Student: The target is an SMI1/KNR4 family protein from Pseudomonadota: MNKTILLDRGFDLNKPADISVIQDTMKEYDFTIPVSYVEFLLISNGLYAENFVLLEAEEIFQRNKDYEIDLYLPEYIIIGDDNGGIAILMEFKTGNIYANGLGSLLPEDLKFQSKSLEEFLLNENPSVKY

The starting minibinder is: QQSAAILKALRAEFFEVQNEILEALEERLELEEEGELDEERRRAFEEFLRQQEERLYQLKEEMKEARRQ

A model of the two together, with the target as the first chain:
């Protein structure tokens, strides 16, 4: 994922996540963050875009714990939302991006968004399509 | 119990692999920002990261199996 391209697309990037926060989250909480999302966090600690938000390193464990993702969608993590009731999820094995209603989180309600976070962000009009 | 010892060992390896991935991602980013990330280095990082991600997935599956026992 390329920081310069994201800046050229007009994203207002945050400072990179603190490495110790990422390490602490994964070790202390026994929580896995997909490699492609860690890569993003090292470029920008979350993102506050017009049509969606991506979680900061400090937020991601608690948000996933609150929604009990390990029970409902164990192969995924929540990485953000559409500023409303639709979660943005990343599949751990593939890095593929999905959407699901925060009031649902059923496997049959997953809707594919993109093959990667980079593809999602570089779309002509990056937004959740749910 | 013996399964508890197995899980502890797997979990330690899992976190070590995660740390190696994080260090590699940080190093690659630093080289890219300094203009020192040539194609040969980029390919080496991608191959290393691919191998480590596969190892993470394997460890995750082993831990899941160990919990069932």
């Amino acid at each position: 994922m390329n920081k310069t391209i994201l800046l050229d697309r007009g994203f207002d990037l945050n400072k990179p996540a603190d490495i110790s926060v990422i390490q602490d989250t994964m070790k202390e909480y026994d929580f896995t963050i997909p490699v492609s999302y860690v890569e993003f966090l090292l470029i920008s600690n979350g993102l506050y875009a017009e049509n969606f938000v991506l979680l900061e390193a400090e937020e991601i464990f608690q948000r996933n714990k609150d929604y009990e993702i390990d029970l409902y969608l164990p192969e995924y993590i929540i990485i953000g939302d559409d500023n409303g009731g639709i979660a943005i999820l990343m599949e751990f094995k593939t890095g593929n991006i999905y959407a699901n209603g925060l009031g649902s989180l059923l496997p049959e309600d997953l809707k594919f968004q993109s093959k990667s976070l980079e593809e999602f962000l570089l779309n002509e009009n990056p937004s959740v399509k749910y | 119990q013996q399964s508890a010892a197995i899980l502890k060992a797997l979990r330690a390896e899992f976190f070590e692999v995660q740390n190696e991935i994080l260090e590699a991602l940080e190093e690659r980013l630093e080289l890219e920002e300094e203009g020192e990330l040539d194609e040969e280095r980029r390919r080496a990082f991608e191959e290393f990261l691919r191998q480590q991600e596969e190892r993470l997935y394997q460890l995750k599956e082993e831990m899941k199996e160990a919990r069932r026992q």

Tutor: All structures and outcomes here are computed predictions, not measurements.

Student: What is the predicted net effect on binding of changing binder Phe14 to Lys?

Tutor: A net gain. Phe14, in the first helix, rests against target Thr32. Lysine instead forms a salt bridge with target Asp30 and a hydrogen bond to Thr32, so a flexible hydrogen-bond donor seems to suit this polar loop. This design becomes the current lead.

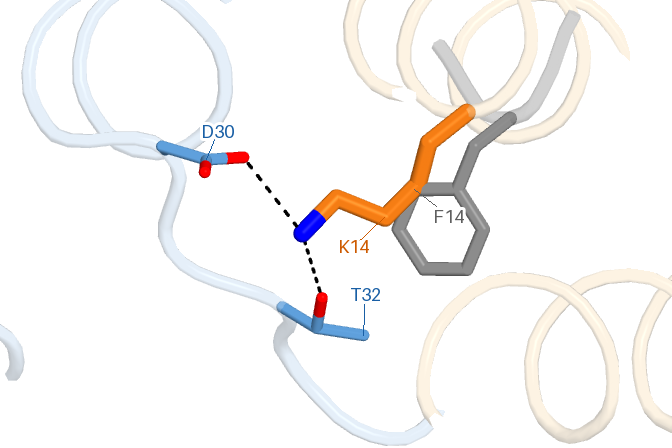
Phe14 to Lys beside target Asp30 and Thr32, with the old side chain gray, the new one orange and target residues blue. Only one of the repeated predictions is pictured each time, with dashes for its possible hydrogen bonds; the discussion ignores those that don't recur across predictions.

Student: Is Leu49 to Tyr with Leu56 to Asp an upgrade?

Tutor: No, it's a large predicted downgrade. In the second helix, neither residue at 49 makes steady contact. Leu56 packs against target Thr32, which aspartate only grazes, and Lys14 loses its salt bridge. Swapping a nonpolar contact for a charge may be costly, but the substitutions aren't separated.

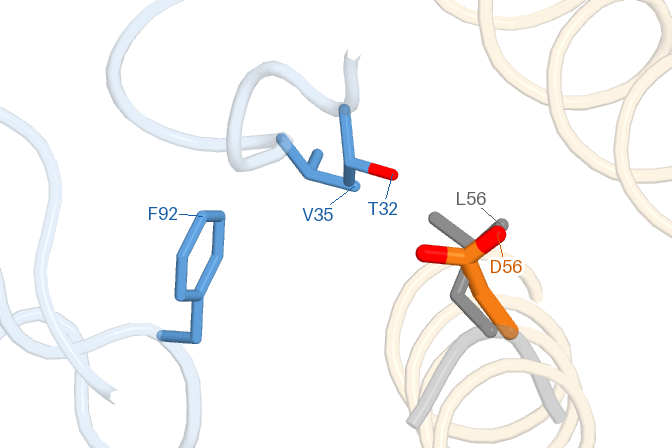
Leu56 to Asp, with target Thr32, Val35 and Phe92.

Student: Tell me whether combining Phe15 to Asp, Leu25 to Lys, Glu26 to Leu and Arg28 to Asn gains or loses affinity.

Tutor: It loses much predicted affinity, and no reliable bound arrangement emerges. In the current lead, Phe15 lies against target Lys27, Leu25 against Val38, Glu39 and Leu42, and Arg28 pairs with Glu39, while Glu26 hardly reaches the target. Several supports change together, so none can be singled out.

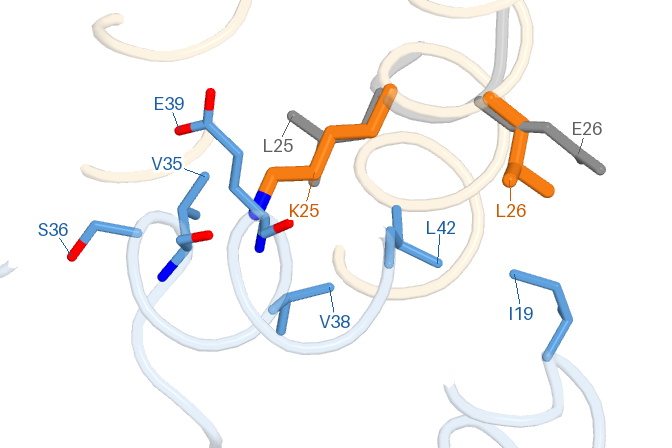
Leu25 to Lys and Glu26 to Leu, laid onto the earlier pose near target Ile19, Val38, Glu39 and Leu42.

Student: What is the net effect of Leu25 to Ala alone?

Tutor: A large predicted loss. Alanine no longer reaches target Val38 and only brushes Glu39 and Leu42. Contacts gained elsewhere, including with target Asn2 and Val35, don't compensate. This patch of target helix apparently needs a bulky nonpolar side chain to cover it.

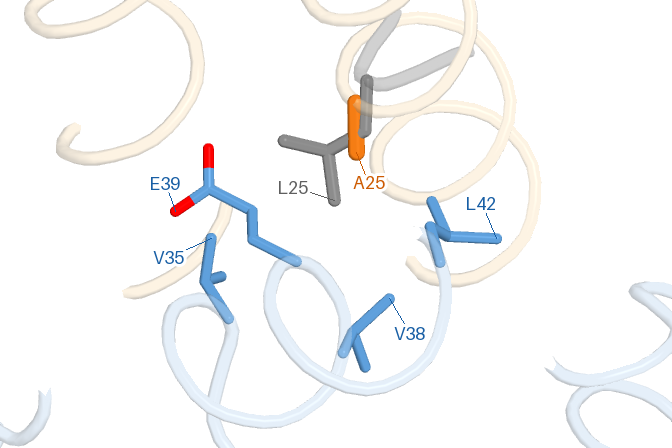
Leu25 to Ala, facing target Val35, Val38, Glu39 and Leu42.

Student: Is Leu22 to Ile an upgrade?

Tutor: No, it's predicted to be a sideways move, and the current lead stays. Leucine sits against target Ile22, Gln23, Met26 and Val38. Isoleucine shifts to target Ile19, while binder Phe15 picks up Gln23. Either branched shape seems acceptable on this largely hydrophobic surface.

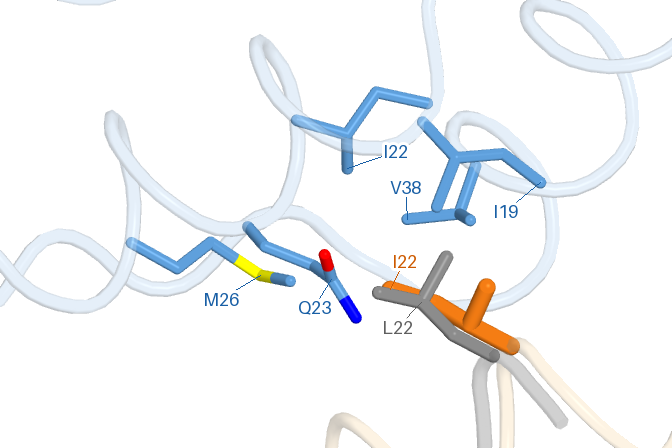
Leu22 to Ile, among target Ile19, Ile22, Gln23, Met26 and Val38.

Student: Does Leu25 to Phe with Lys60 to Leu gain or lose affinity?

Tutor: Neither; predicted affinity is about unchanged, so the pair isn't kept. Phenylalanine retains leucine's contacts and adds target Val35, suggesting room for a ring. Position 60 keeps target Thr32 but loses Phe92, while binder Tyr57 and Glu61 gain polar contacts with target Phe92's backbone and Lys93, respectively.

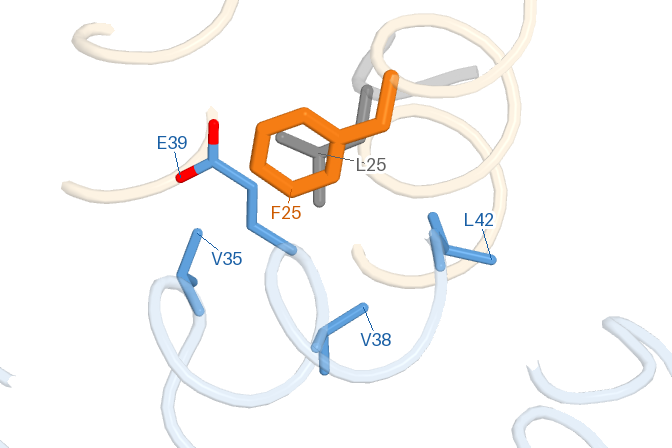
Leu25 to Phe, against target Val35, Val38, Glu39 and Leu42.

Student: What is the net effect of Leu22 to Arg?

Tutor: A large predicted loss, with no dependable placement of the binder. Leucine lies among target Ile22, Gln23, Met26 and Val38. A long, charged side chain there would probably have to shed water without finding an acidic partner.

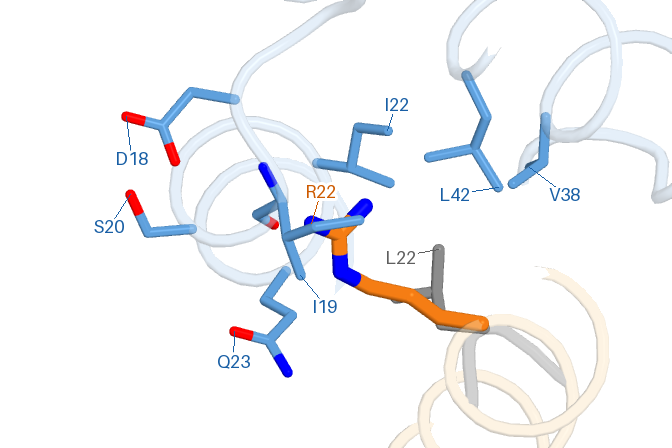
Leu22 to Arg, laid onto the earlier pose near target Ile19, Ile22, Gln23, Val38 and Leu42.

Student: Is Glu26 to Thr an upgrade?

Tutor: Yes, it's a predicted upgrade and becomes the current lead. Both side chains only skim target Ile19 and Leu42, so the contacts don't explain it. Removing a charge beside hydrophobic residues might help.

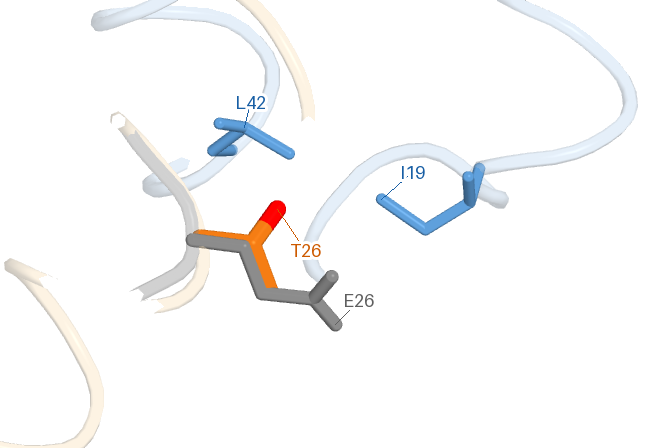
Glu26 to Thr, near target Ile19 and Leu42.

Student: Tell me whether Arg11 to Ala with Lys60 to Ile gains or loses affinity.

Tutor: It gains predicted affinity, and both are carried forward. Arg11's salt bridge to target Asp30 gives way to alanine touching Tyr29. Position 60 trades a hydrogen bond to target Pro74's backbone for packing on Thr32, and keeps Phe92. Binder Gln18 and Leu22 also gain contacts with target Met26. Lys14 loses its Asp30 bridge too, so those charge pairs look dispensable, though neither substitution can take sole credit.

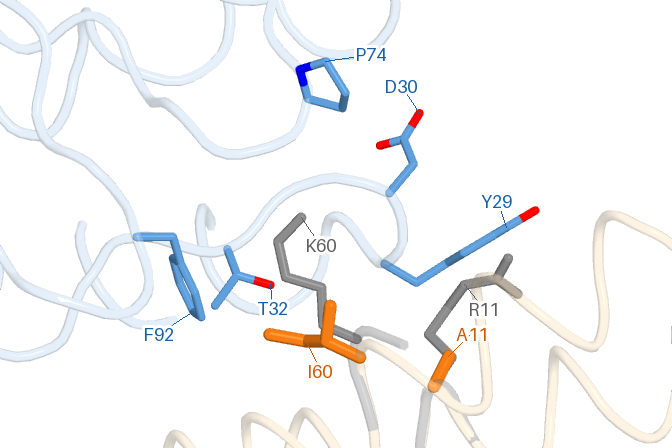
Arg11 to Ala and Lys60 to Ile, with target Tyr29, Asp30, Thr32, Pro74 and Phe92.

Student: What is the net effect of Tyr57 to Trp?

Tutor: Essentially none is predicted, so tyrosine stays. Both rings lie against target Phe92 and Lys93, but tryptophan lacks the hydrogen bond to Lys93's backbone. Aromatic packing may be enough here.

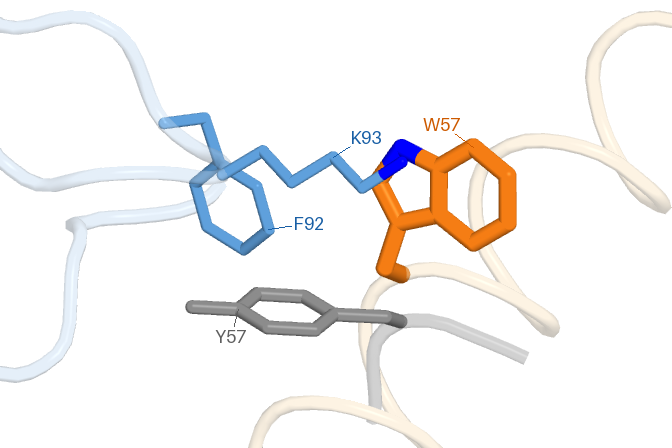
Tyr57 to Trp, beside target Phe92 and Lys93.

Student: Is Ile21 to Ala an upgrade?

Tutor: No, it's a sideways move in the predictions, and isn't kept. Alanine gives up most of the contact with target Val35, and Lys14 loses a hydrogen bond to target Phe31's backbone. Position 21 appears far less important than 25, a helical turn away.

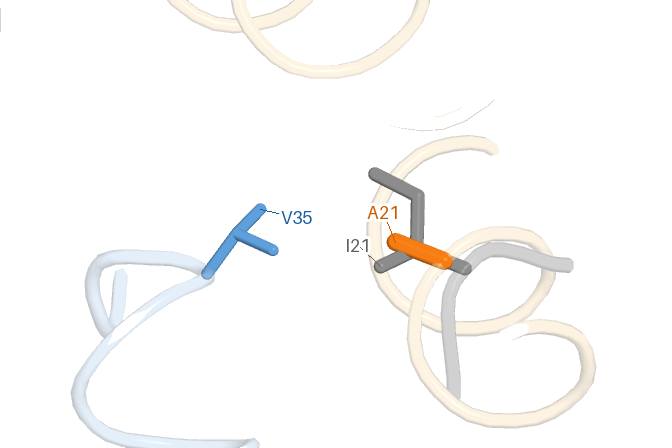
Ile21 to Ala, next to target Val35.

Student: Does Lys64 to Asn gain or lose affinity?

Tutor: Neither; computed affinity hardly moves, and lysine stays. It only grazes target Pro74, and asparagine makes no lasting contact, so there was probably little to lose.

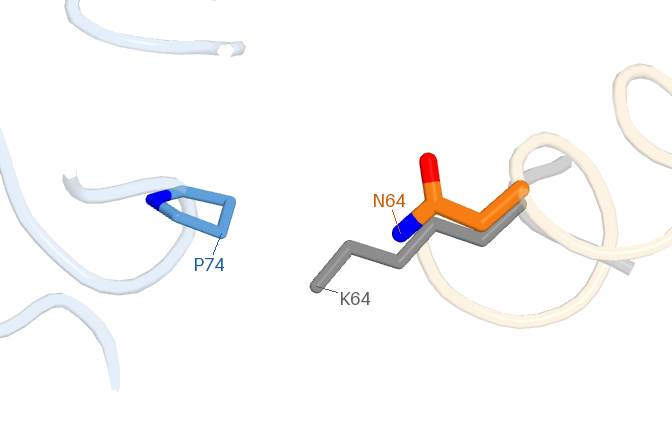
Lys64 to Asn, near target Pro74.

Student: What is the net effect of Leu22 to Met?

Tutor: A net predicted loss. Methionine keeps target Ile22, Gln23 and Met26 but exchanges Ile19 and Leu42 for Val38. Binder Ala11 and Phe15 also lose packing, although Lys14 regains its salt bridge. Hydrophobicity alone seems insufficient; a branched chain may fit better than a long, flexible one.

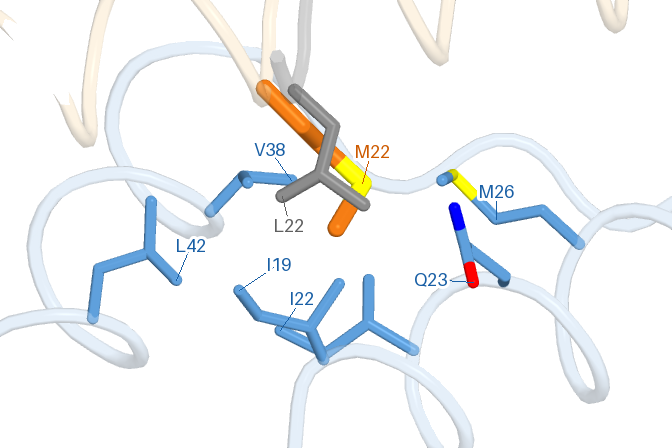
Leu22 to Met, among target Ile19, Ile22, Gln23, Met26, Val38 and Leu42.

Student: Is Ile60 to Met with Arg67 to Asn an upgrade?

Tutor: No, the predicted move is sideways, and the current lead stands. Methionine covers target Thr32 and Phe92 as isoleucine does. Arg67 only brushes target Tyr29 and Asp30, and asparagine makes no steady contact. Both positions seem tolerant.

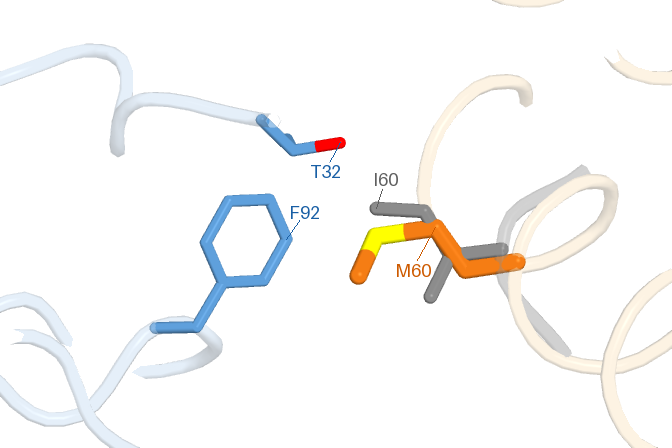
Ile60 to Met, against target Thr32 and Phe92.

Student: Tell me whether Lys14 to Tyr with Glu61 to Met gains or loses affinity.

Tutor: It loses a great deal of predicted affinity. Tyrosine packs against target Thr32 and keeps a hydrogen bond to it, but loses lysine's bond to Phe31's backbone. Binder Ala11, Phe15 and Gln18 lose contacts too. Position 61 gives up only a faint touch on target Lys93, so I suspect the ring at 14, though it isn't isolated.

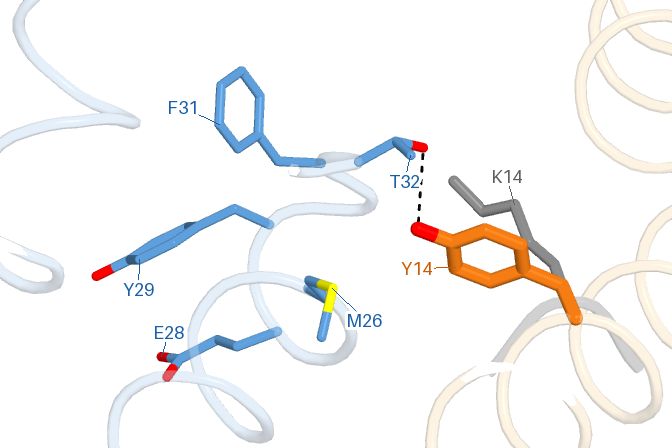
Lys14 to Tyr, with target Met26, Tyr29, Phe31 and Thr32.

Student: What is the net effect of Gln18 to Glu, Leu22 to Ile, Glu32 to Gln and Leu56 to Val together?

Tutor: A net predicted gain, making this the current lead. Position 18 still packs on target Met26, but its hydrogen bond moves from that backbone to Thr32. Binder Ile22 keeps a smaller footprint, on target Ile19 and Met26. Gln32 bonds to target Met1's backbone, where glutamate had no steady partner, and Val56 retains target Thr32. Leu25 and Leu29 extend to target Val35 and Ile43, respectively. Leu22 to Ile alone was neutral earlier, so the credit stays with the combination.

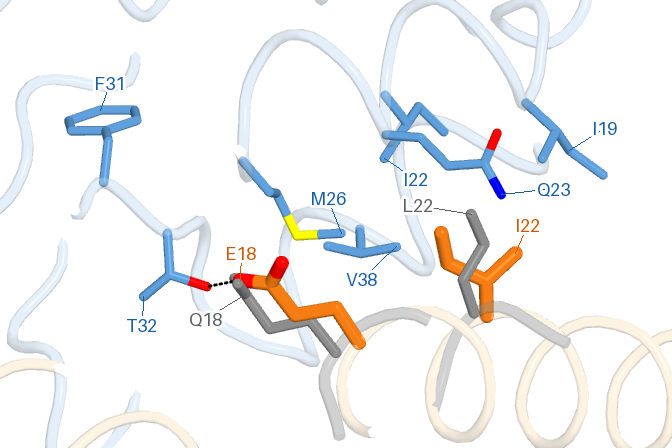
Leu22 to Ile and Gln18 to Glu, with target Ile19, Ile22, Met26, Phe31 and Thr32.

Student: Is the combination of Lys14 to Arg, Leu25 to Arg, Arg28 to Thr and Tyr57 to Phe an upgrade?

Tutor: No, it's a steep predicted downgrade, with no trustworthy complex. In the current lead, Lys14 bonds to the backbone of target Met26 and Phe31, Arg28 pairs with Glu39, and Tyr57 engages Thr32 and Phe92. Placing a charge on Leu25's mostly hydrophobic patch is a plausible cause, but the other substitutions could contribute.

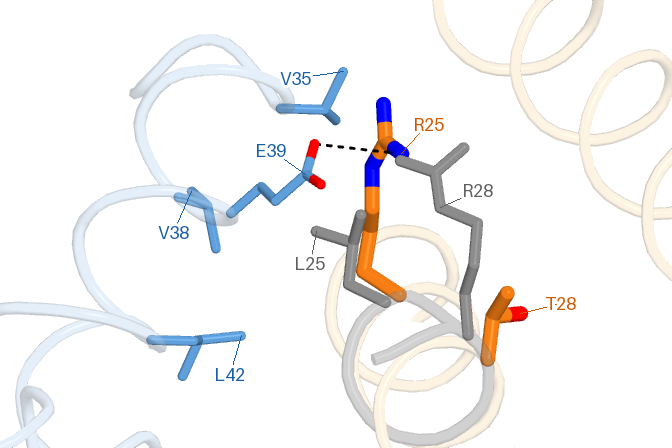
Leu25 to Arg and Arg28 to Thr, laid onto the earlier pose beside target Val35, Val38, Glu39 and Leu42.

Student: Does binder Ile22 to Val gain or lose affinity?

Tutor: Neither; predicted affinity is about the same, and isoleucine stays. Valine loses target Met26 but holds Ile19, again suggesting that a branched nonpolar chain suffices.

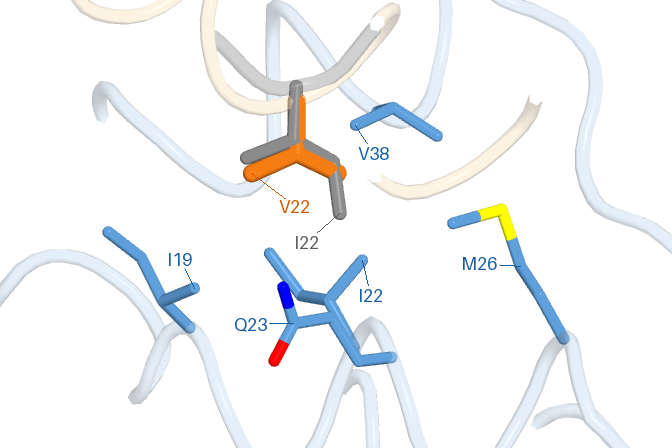
Binder Ile22 to Val, with target Ile19, Ile22, Gln23, Met26 and Val38.

Student: Which design is best overall?

Tutor: The one carrying Ala11, Lys14, Glu18, Ile22, Thr26, Gln32, Val56 and Ile60. It has a confidently modelled interface and is predicted to bind far better than the start: QQSAAILKALAAEKFEVENEIIEALTERLELQEEGELDEERRRAFEEFLRQQEERVYQLIEEMKEARRQ

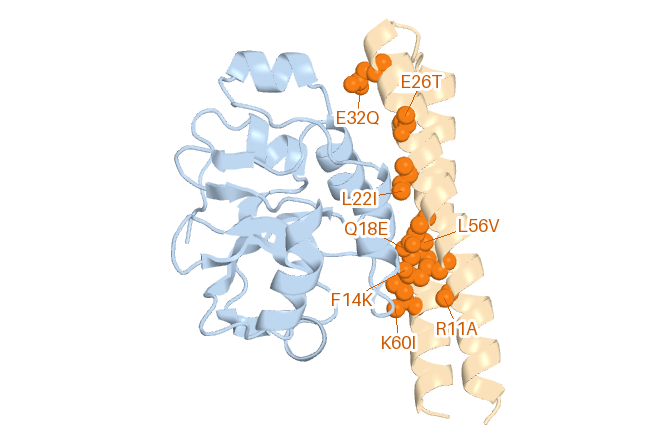
The whole final complex, with the target pale blue, the binder pale orange and side chains that differ from the start as orange spheres.

Student: What does this target want from a binder?

Tutor: The predictions favor a hydrophobic face on the binder's first helix, carried by positions 22 and 25. Position 22 suits leucine, isoleucine or valine near target Ile19 and Met26. Position 25 needs nonpolar bulk, leucine or perhaps phenylalanine, over target Val35, Val38 and Leu42.

Around that core they favor Lys14 donating hydrogen bonds to the target backbone near Phe31, and a small, uncharged threonine at 26. The best design also pairs Arg28 with target Glu39, though that is never tested alone. On the second helix, nonpolar residues at 56 and 60 and an aromatic at 57 cover target Thr32 and Phe92, while positions 21, 64 and 67 seem forgiving.

They disfavor arginine or methionine at 22 and alanine at 25. On the evidence of combined substitutions only, also avoid a positive charge at 25, aspartate at 56 and tyrosine at 14.